The binding site on this VWFA domain-containing protein posed a problem of mixed chemistry. Basic side chains, an acidic loop and nonpolar patches lay along one surface, and a binder had to reconcile them all. The starting point was an 83-residue minibinder that met the site mainly through its first two helices and its N-terminal loop. All structures were modeled, and every verdict on binding was a prediction from the modeled interface rather than a measurement.

Target sequence: MSQAVQLKRKKAEEHLVQLKKKVTLAVKNAGLEGQRARVALALDISVSMRKMFEQGIVQEVCERLLALGVKFDDNGAVDIFLFGRDDYEVGELSEQNFFEFVEREITSRYRLEGSTNYAGVINRIVKKYTTQPGDPAYVLFVTDGDNHDQSEAEKAIVQASRSPIFWQFVGIGKGMFSFLGKLDTMSGRFIDNANFFALNDIGSISDDELYKRMLTEFPSWLREARQKKLY

Starting binder, the initial parent sequence: MPPRNEKERKGILEHYGFKVRNAYAQGATREQLADLIEGTIDDLLAGFGFTEEEVEAFFVRNLLPRDLPIYYYLLEEWRKRNQ

Co-folded model of the target and the binder:
Amino acid sequence: MSQAVQLKRKKAEEHLVQLKKKVTLAVKNAGLEGQRARVALALDISVSMRKMFEQGIVQEVCERLLALGVKFDDNGAVDIFLFGRDDYEVGELSEQNFFEFVEREITSRYRLEGSTNYAGVINRIVKKYTTQPGDPAYVLFVTDGDNHDQSEAEKAIVQASRSPIFWQFVGIGKGMFSFLGKLDTMSGRFIDNANFFALNDIGSISDDELYKRMLTEFPSWLREARQKKLY
Amino acid sequence: MPPRNEKERKGILEHYGFKVRNAYAQGATREQLADLIEGTIDDLLAGFGFTEEEVEAFFVRNLLPRDLPIYYYLLEEWRKRNQ
Repeated sequence: MSQAVQLKRKKAEEHLVQLKKKVTLAVKNAGLEGQRARVALALDISVSMRKMFEQGIVQEVCERLLALGVKFDDNGAVDIFLFGRDDYEVGELSEQNFFEFVEREITSRYRLEGSTNYAGVINRIVKKYTTQPGDPAYVLFVTDGDNHDQSEAEKAIVQASRSPIFWQFVGIGKGMFSFLGKLDTMSGRFIDNANFFALNDIGSISDDELYKRMLTEFPSWLREARQKKLY
Repeated sequence: MPPRNEKERKGILEHYGFKVRNAYAQGATREQLADLIEGTIDDLLAGFGFTEEEVEAFFVRNLLPRDLPIYYYLLEEWRKRNQ
């Protein structure tokens, strides 16, 4: 490993340490100290995501979510899923493998795809976490635009409302998010299992503000899900 | 990242076509449509290596005629940034 690569790795590890400190404060402020959760990323790989991958924005999202996963998950792991035309499970992101994870495990193995469908990956994640009983799950769902399968996605989200899974949808870039913008008016759910916010410039939002937004609805969902015995 | 074959090429164009049709269906403002056009120009020319002729054909096919001048204006701005 070259000296330049060793320096980059050390800087990335030091940055992760700072992110973990910020997560500790954000978790305390949300009233979630001691809370355990499984953590996952569902990541859009449609062709319009090209710049987010090339500019390192996806790697930054992974690192920010890993810090949360370390706090919530006993193993400090984040499950990584992809969606475009099809859906995929990549594997686990961890403190041991996070350095240049996106290049190594995603862009080298998957091409960007010409469609955006949500339902397949939602159903895949639900299946994984309901066939392996355990802690409730927090899923960060990152996309740059609306999906082709809005009717199927709505059905999948409604059906997932009986599972111990909270969905945090995040729209990135300047795209239009009419489907996700209507999540809180979606009828037929057992519990309000999803939240949405859009970020015009995810590269400029502070870590503290991002974690605050990510954890805004999770505490109330956890209380209601426990009352309803979903976990 | 140029398309490897005609299937990938069509998939890229269909994806951006969907974005344009969705913008119209959602009642996009002129500013929202311009943002979409600007991003699409950069992705198709710089990102995926389409020719200007192919990109023009795409916008002629997918934009309402009254909006096509937005594309021509934004293409000129793109050229200035990519000299």

The first design carried P3R/K19E. The binder's P3 had grazed target R111, and its K19 had rested against target S48. The design ranked about level with the parent sequence and was not kept. R3 remained peripheral, while E19 hydrogen-bonded to S48 but brought its negative charge near target D144, effects that may have offset each other.

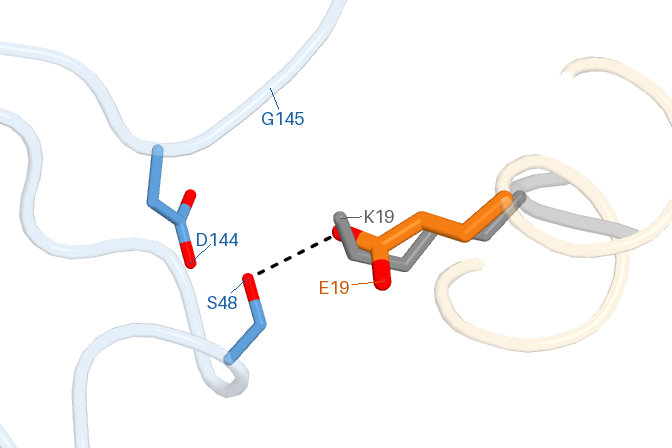
K19E is shown with target S48, D144 and G145, with the old side chain in gray, the new one in orange and target residues in blue. Here and below, any dashes link polar atoms that lie close in one sampled model; some don't hold up in repeat predictions, and the text doesn't count them.

N22T/Q26L altered the first helix, where N22 had hydrogen-bonded to target D146 and Q26 had lain against target M176 and S178. This design ranked better and became the parent sequence. T22 only brushed D146 and M176, whereas L26 kept the glutamine's contacts and also reached target F177. Less polar side chains plausibly suited this methionine and phenylalanine patch, although the edits were not separated here.

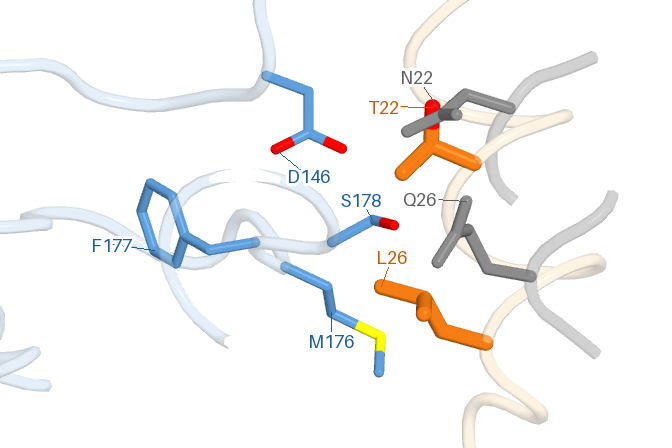
Q26L and N22T are shown with target D146, M176, F177 and S178.

E8M/D42E changed two acidic residues: E8 had formed a salt bridge with target R111, and D42 with target R50 and K51. The pair was predicted to be very harmful. M8 found no lasting partner, E42 touched K51 without pairing charges, and the binder's N-terminal loop lost contacts with R111. The loss of salt bridges at both positions probably contributed.

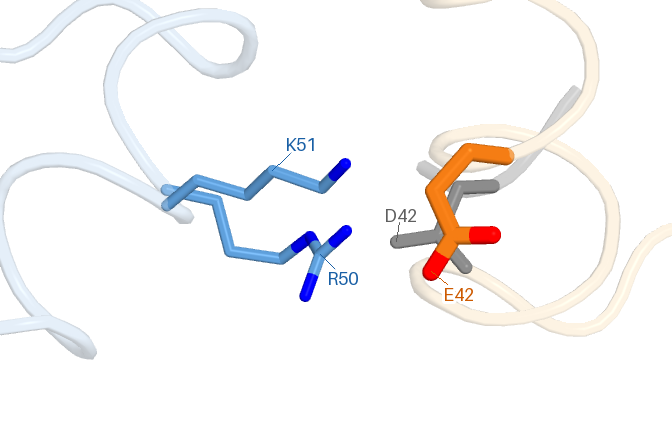
D42E is shown with target R50 and K51.

K19R was tested alone. In the current parent sequence, K19 touched target S48 and engaged target D144 through both a salt bridge and a hydrogen bond to its backbone. The edit was predicted to be helpful and was carried forward. R19 retained these interactions and added a hydrogen bond to S48, while binder T22 settled against target D146 and M176. The broad guanidinium group seemed better able than lysine's amine to serve serine and aspartate at once.

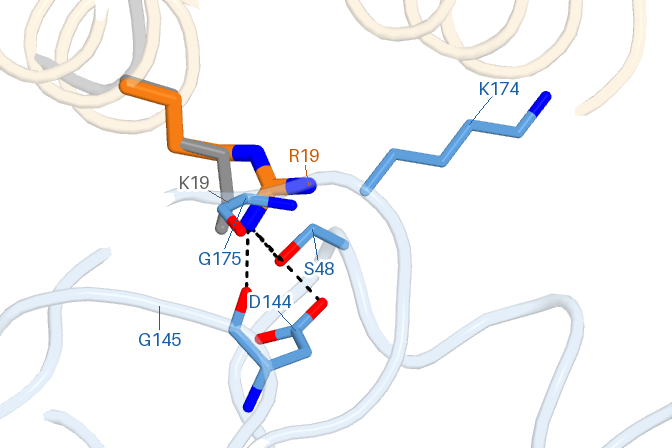
K19R is shown with target S48, D144, G145, K174 and G175.

In A28S/D42S, serine replaced a loop alanine touching target M176 and the aspartate paired with target R50 and K51. The ranking hardly moved, and the parent sequence stood. S28 made only slight contact with M176, but S42 hydrogen-bonded to both basic residues, which may have compensated for the missing charge.

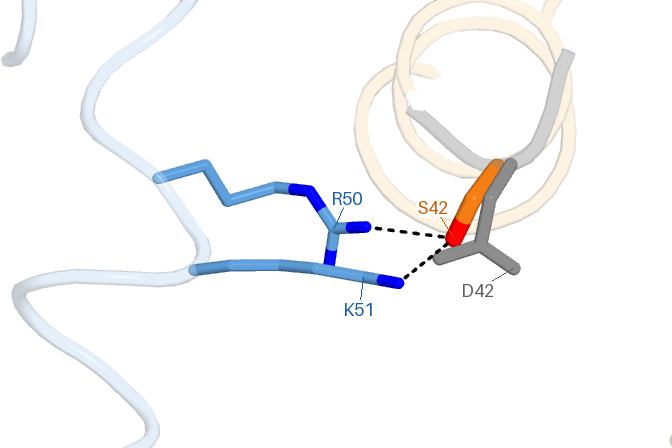
D42S is shown with target R50 and K51.

Y16F/F18Y removed a hydroxyl from one ring of the first helix and added one to another. Y16 had lain against target V47 and S48, and F18 against target D146, N147 and H148. The exchange was predicted to be harmless but was not adopted. Both rings kept their neighbors, and Y18 added a hydrogen bond to the N147 backbone, suggesting that the rings mattered more than the hydroxyls.

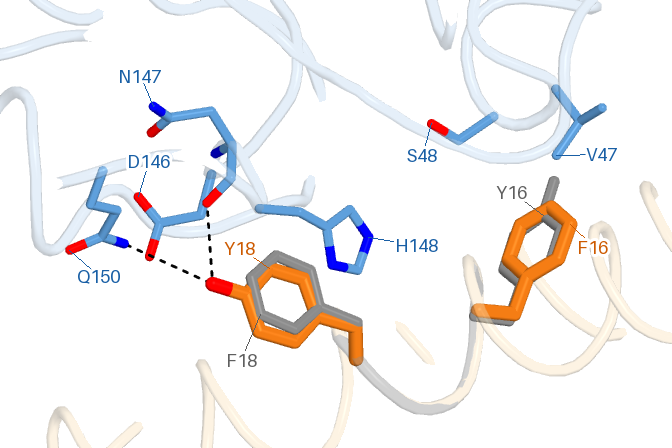
F18Y and Y16F are shown with target V47, S48, D146, N147, H148 and Q150.

F18G/L26F removed the ring lying along target D146 to H148 and enlarged the leucine that met target M176, F177 and S178. It ranked far worse. G18 made no persistent contact, F26 reached only S178, and binder T22 lost M176. Either the vacated surface or a poor fit of the rigid ring at position 26 could have been responsible.

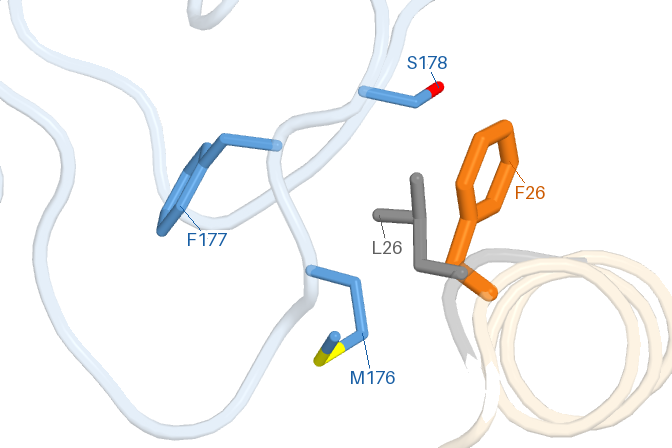
L26F is shown with target M176, F177 and S178.

T22N restored the starting residue in place of the threonine touching target D146 and M176. The reversion ranked worse. N22 regained its hydrogen bond to D146 but did not contact M176, and binder L26 lost target F177. Threonine's methyl group apparently supported a nonpolar cluster that was worth more than this hydrogen bond.

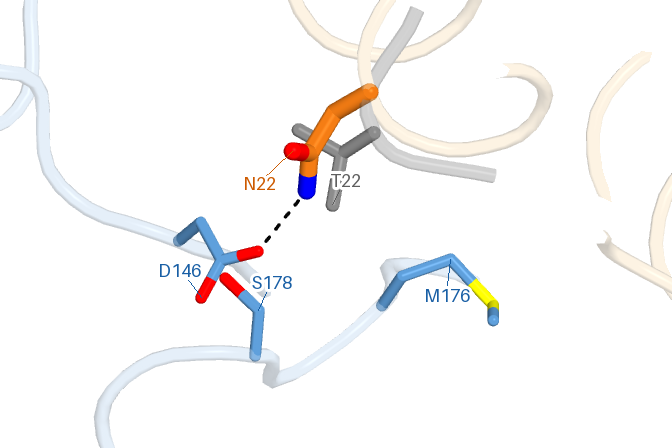
T22N is shown with target D146, M176 and S178.

R19F/Q32D replaced the arginine bonded to target S48 and D144, together with a second-helix glutamine resting on target M176. The prediction was that this would be strongly harmful. F19 touched target S48, D144, G145 and G175 but offered neither hydrogen bonds nor charge, and D32 left the interface. Contact alone was probably a poor substitute for arginine's polar bonds, though Q32D may have shared the cost.

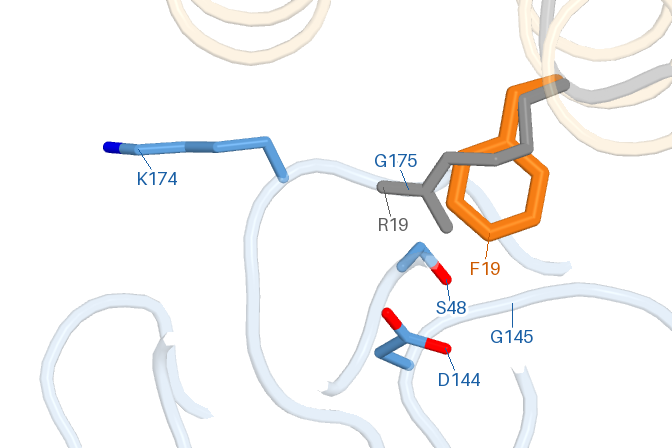
R19F is shown with target S48, D144, G145, K174 and G175.

E8K/F18Y reversed the charge of the glutamate paired with target R111 and added a hydroxyl to the ring beside target D146 to H148. The design ranked far below the parent sequence. K8 placed a positive charge near R111, and binder M1 and R4 both lost that residue. Y18 touched H148 and bonded to the N147 backbone. Since F18Y had been tolerated earlier, repulsion at position 8 was the likelier cause.

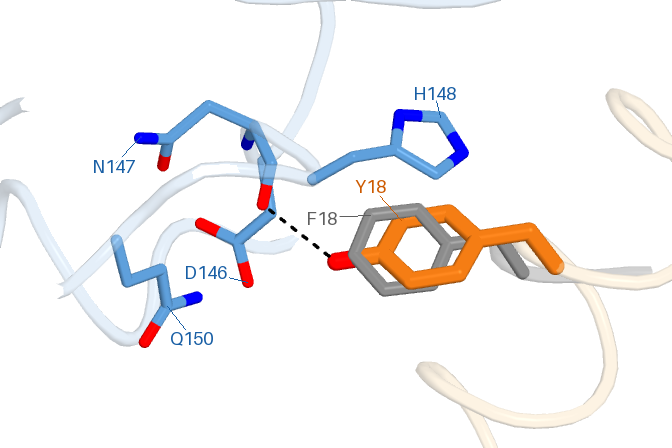
F18Y is shown with target D146, N147, H148 and Q150.

F18H/A28N put polar residues where phenylalanine had met target D146 to H148 and alanine had met target M176. These edits were predicted to be harmless, with no gain, and were set aside. H18 kept D146 and H148, and N28 kept M176. A smaller flat ring therefore seemed adequate at position 18.

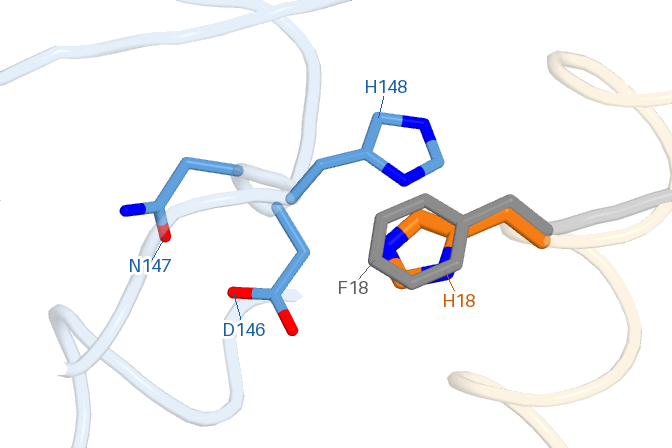
F18H is shown with target D146, N147 and H148.

T22N/Q32L changed two residues that touched target M176, of which T22 also touched target D146. This combination ranked worse. L32 maintained the M176 contact, but N22 again traded it for a hydrogen bond to D146, and binder L26 again lost target F177. The resemblance to T22N alone suggested that the leucine offered little compensation.

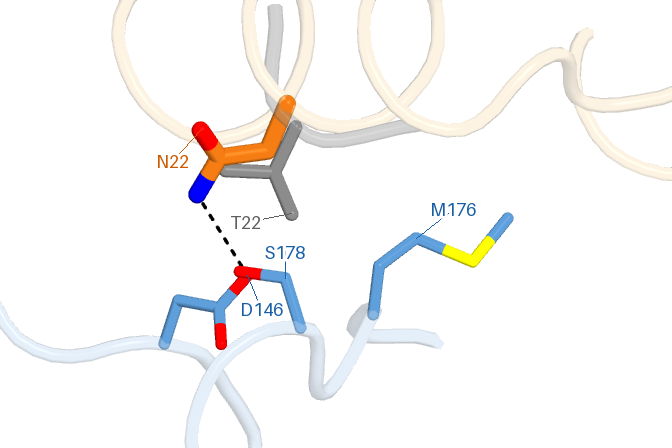
T22N is shown with target D146, M176 and S178.

L26M exchanged the leucine against target M176, F177 and S178 for another nonpolar residue. The rank was essentially unchanged, so leucine stayed. M26 reached the same target residues, although binder Q32 lost M176. The flexible methionine presumably adapted to the patch much as leucine had.

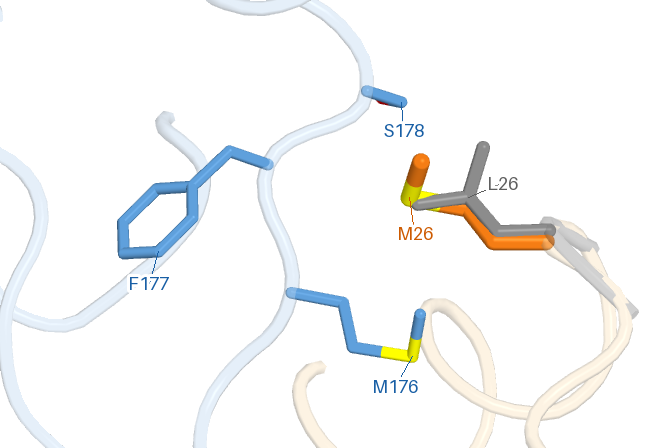
L26M is shown with target M176, F177 and S178.

R4T/F18Y shortened the loop arginine that had lain against target R111 despite their like charges, and again modified the ring along target D146 to H148. It was predicted to be harmful. T4 had no stable contact, while Y18 kept the ring's contacts and hydrogen-bonded to the target's N147 backbone and Q150. Losing contact with R111 seemed to cost more than relief from repulsion returned.

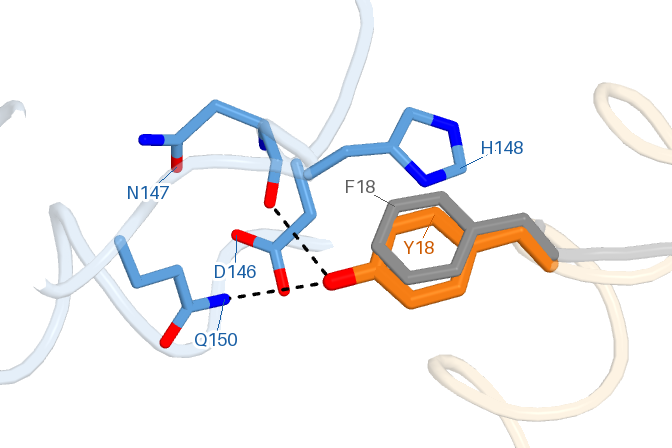
F18Y is shown with target D146, N147, H148 and Q150.

With F18I, a branched aliphatic side chain replaced the ring that covered target D146, N147 and H148. The design ranked worse than the parent sequence. I18 merely grazed H148, and a new hydrogen bond from binder T22 to D146 did not make up the difference. The position appeared to need reach and a flat face more than hydrophobicity alone.

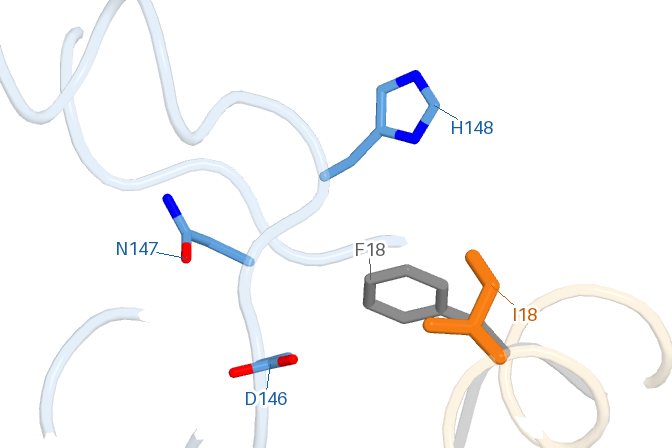
F18I is shown with target D146, N147 and H148.

E8M/F18L placed aliphatic residues at the salt bridge to target R111 and at the ring beside target D146 to H148. A large drop in rank followed. M8 only skimmed target V47, L112 and G114, while L18 kept D146 and H148. Binder M1, H15 and Y16 also lost contacts. As in the earlier designs that replaced E8, the missing salt bridge was the leading suspect, but F18L was not isolated.

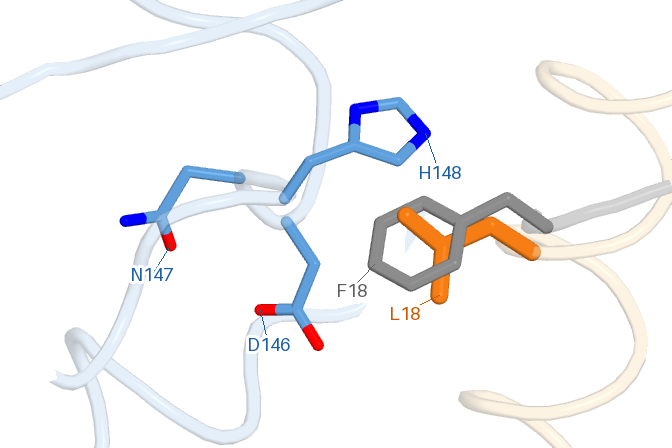
F18L is shown with target D146, N147 and H148.

R4Y/Y16F replaced the arginine adjoining target R111 and the tyrosine against target V47 and S48. The design ranked better and became the parent sequence. Y4 lay against R111 without repelling it and hydrogen-bonded to the backbone of target L112, while F16 preserved the old contacts. The backbones of binder P3 and D42 gained hydrogen bonds to target R111 and R50, respectively. A neutral ring beside arginine was a plausible source of the gain, although neither edit was tested alone.

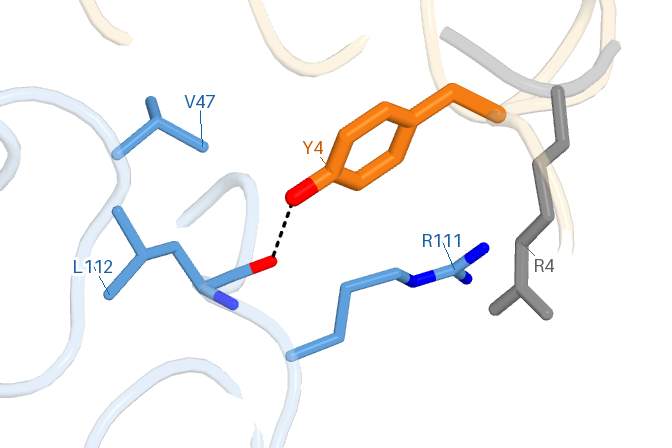
R4Y is shown with target V47, R111 and L112.

D43E lengthened the second-helix aspartate that formed a salt bridge with target R50. The edit was predicted to be harmful. E43 kept that bridge and rested against R50, but binder D42 lost its salt bridge and backbone hydrogen bond to the same arginine, and binder P3 lost its bond to target R111. The extra methylene may have disturbed the shared arrangement around R50, though the contacts did not explain the distant change.

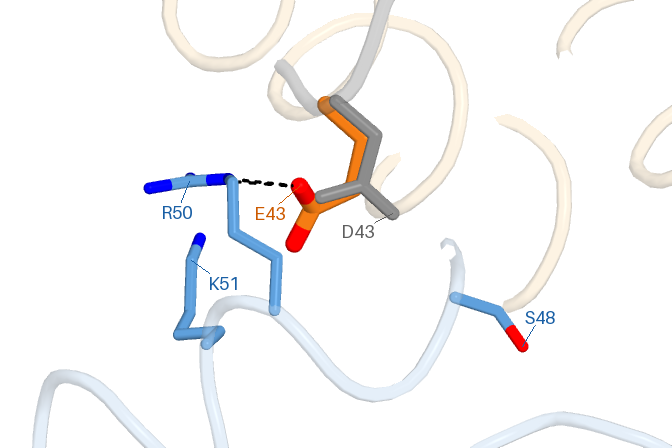
D43E is shown with target S48, R50 and K51.

The best design overall thus carried R4Y/Y16F/K19R/N22T/Q26L. It ranked far better than the starting binder, and its interface was predicted with confidence.

Final sequence: MPPYNEKERKGILEHFGFRVRTAYALGATREQLADLIEGTIDDLLAGFGFTEEEVEAFFVRNLLPRDLPIYYYLLEEWRKRNQ

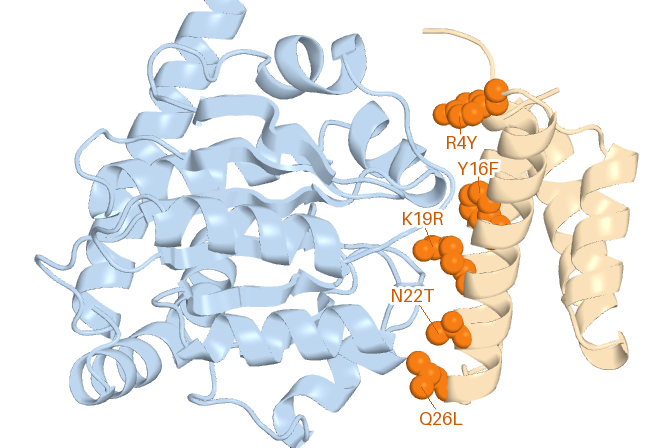
The whole final complex is shown with the target in pale blue, the binder in pale orange and the side chains that differ from the start as orange spheres.

Taken together, the predictions favored a binder that matched each patch separately. At target R111 they favored glutamate at binder position 8 and a large neutral ring at position 4. Target S48 and D144 were best served by arginine at 19, and the D146 to H148 loop by a flat ring at 18, whether phenylalanine, tyrosine or histidine. The patch around target M176 suited threonine at 22 and leucine or methionine at 26. Target R50 and K51 were met by short aspartates at 42 and 43, with serine tolerated at 42. Either ring tried at 16 covered target V47, alongside binder I12, H15 and F48, which were never varied.

The predictions argued directly against isoleucine at 18, asparagine at 22 and glutamate at 43. On the weaker evidence of paired edits, they also disfavored threonine at 4, loss or reversal of the charge at 8, glycine or leucine at 18, phenylalanine at 19 or 26, and glutamate at 42. An added hydrogen bond or a conserved charge did not secure a better rank when neighboring contacts were lost in exchange.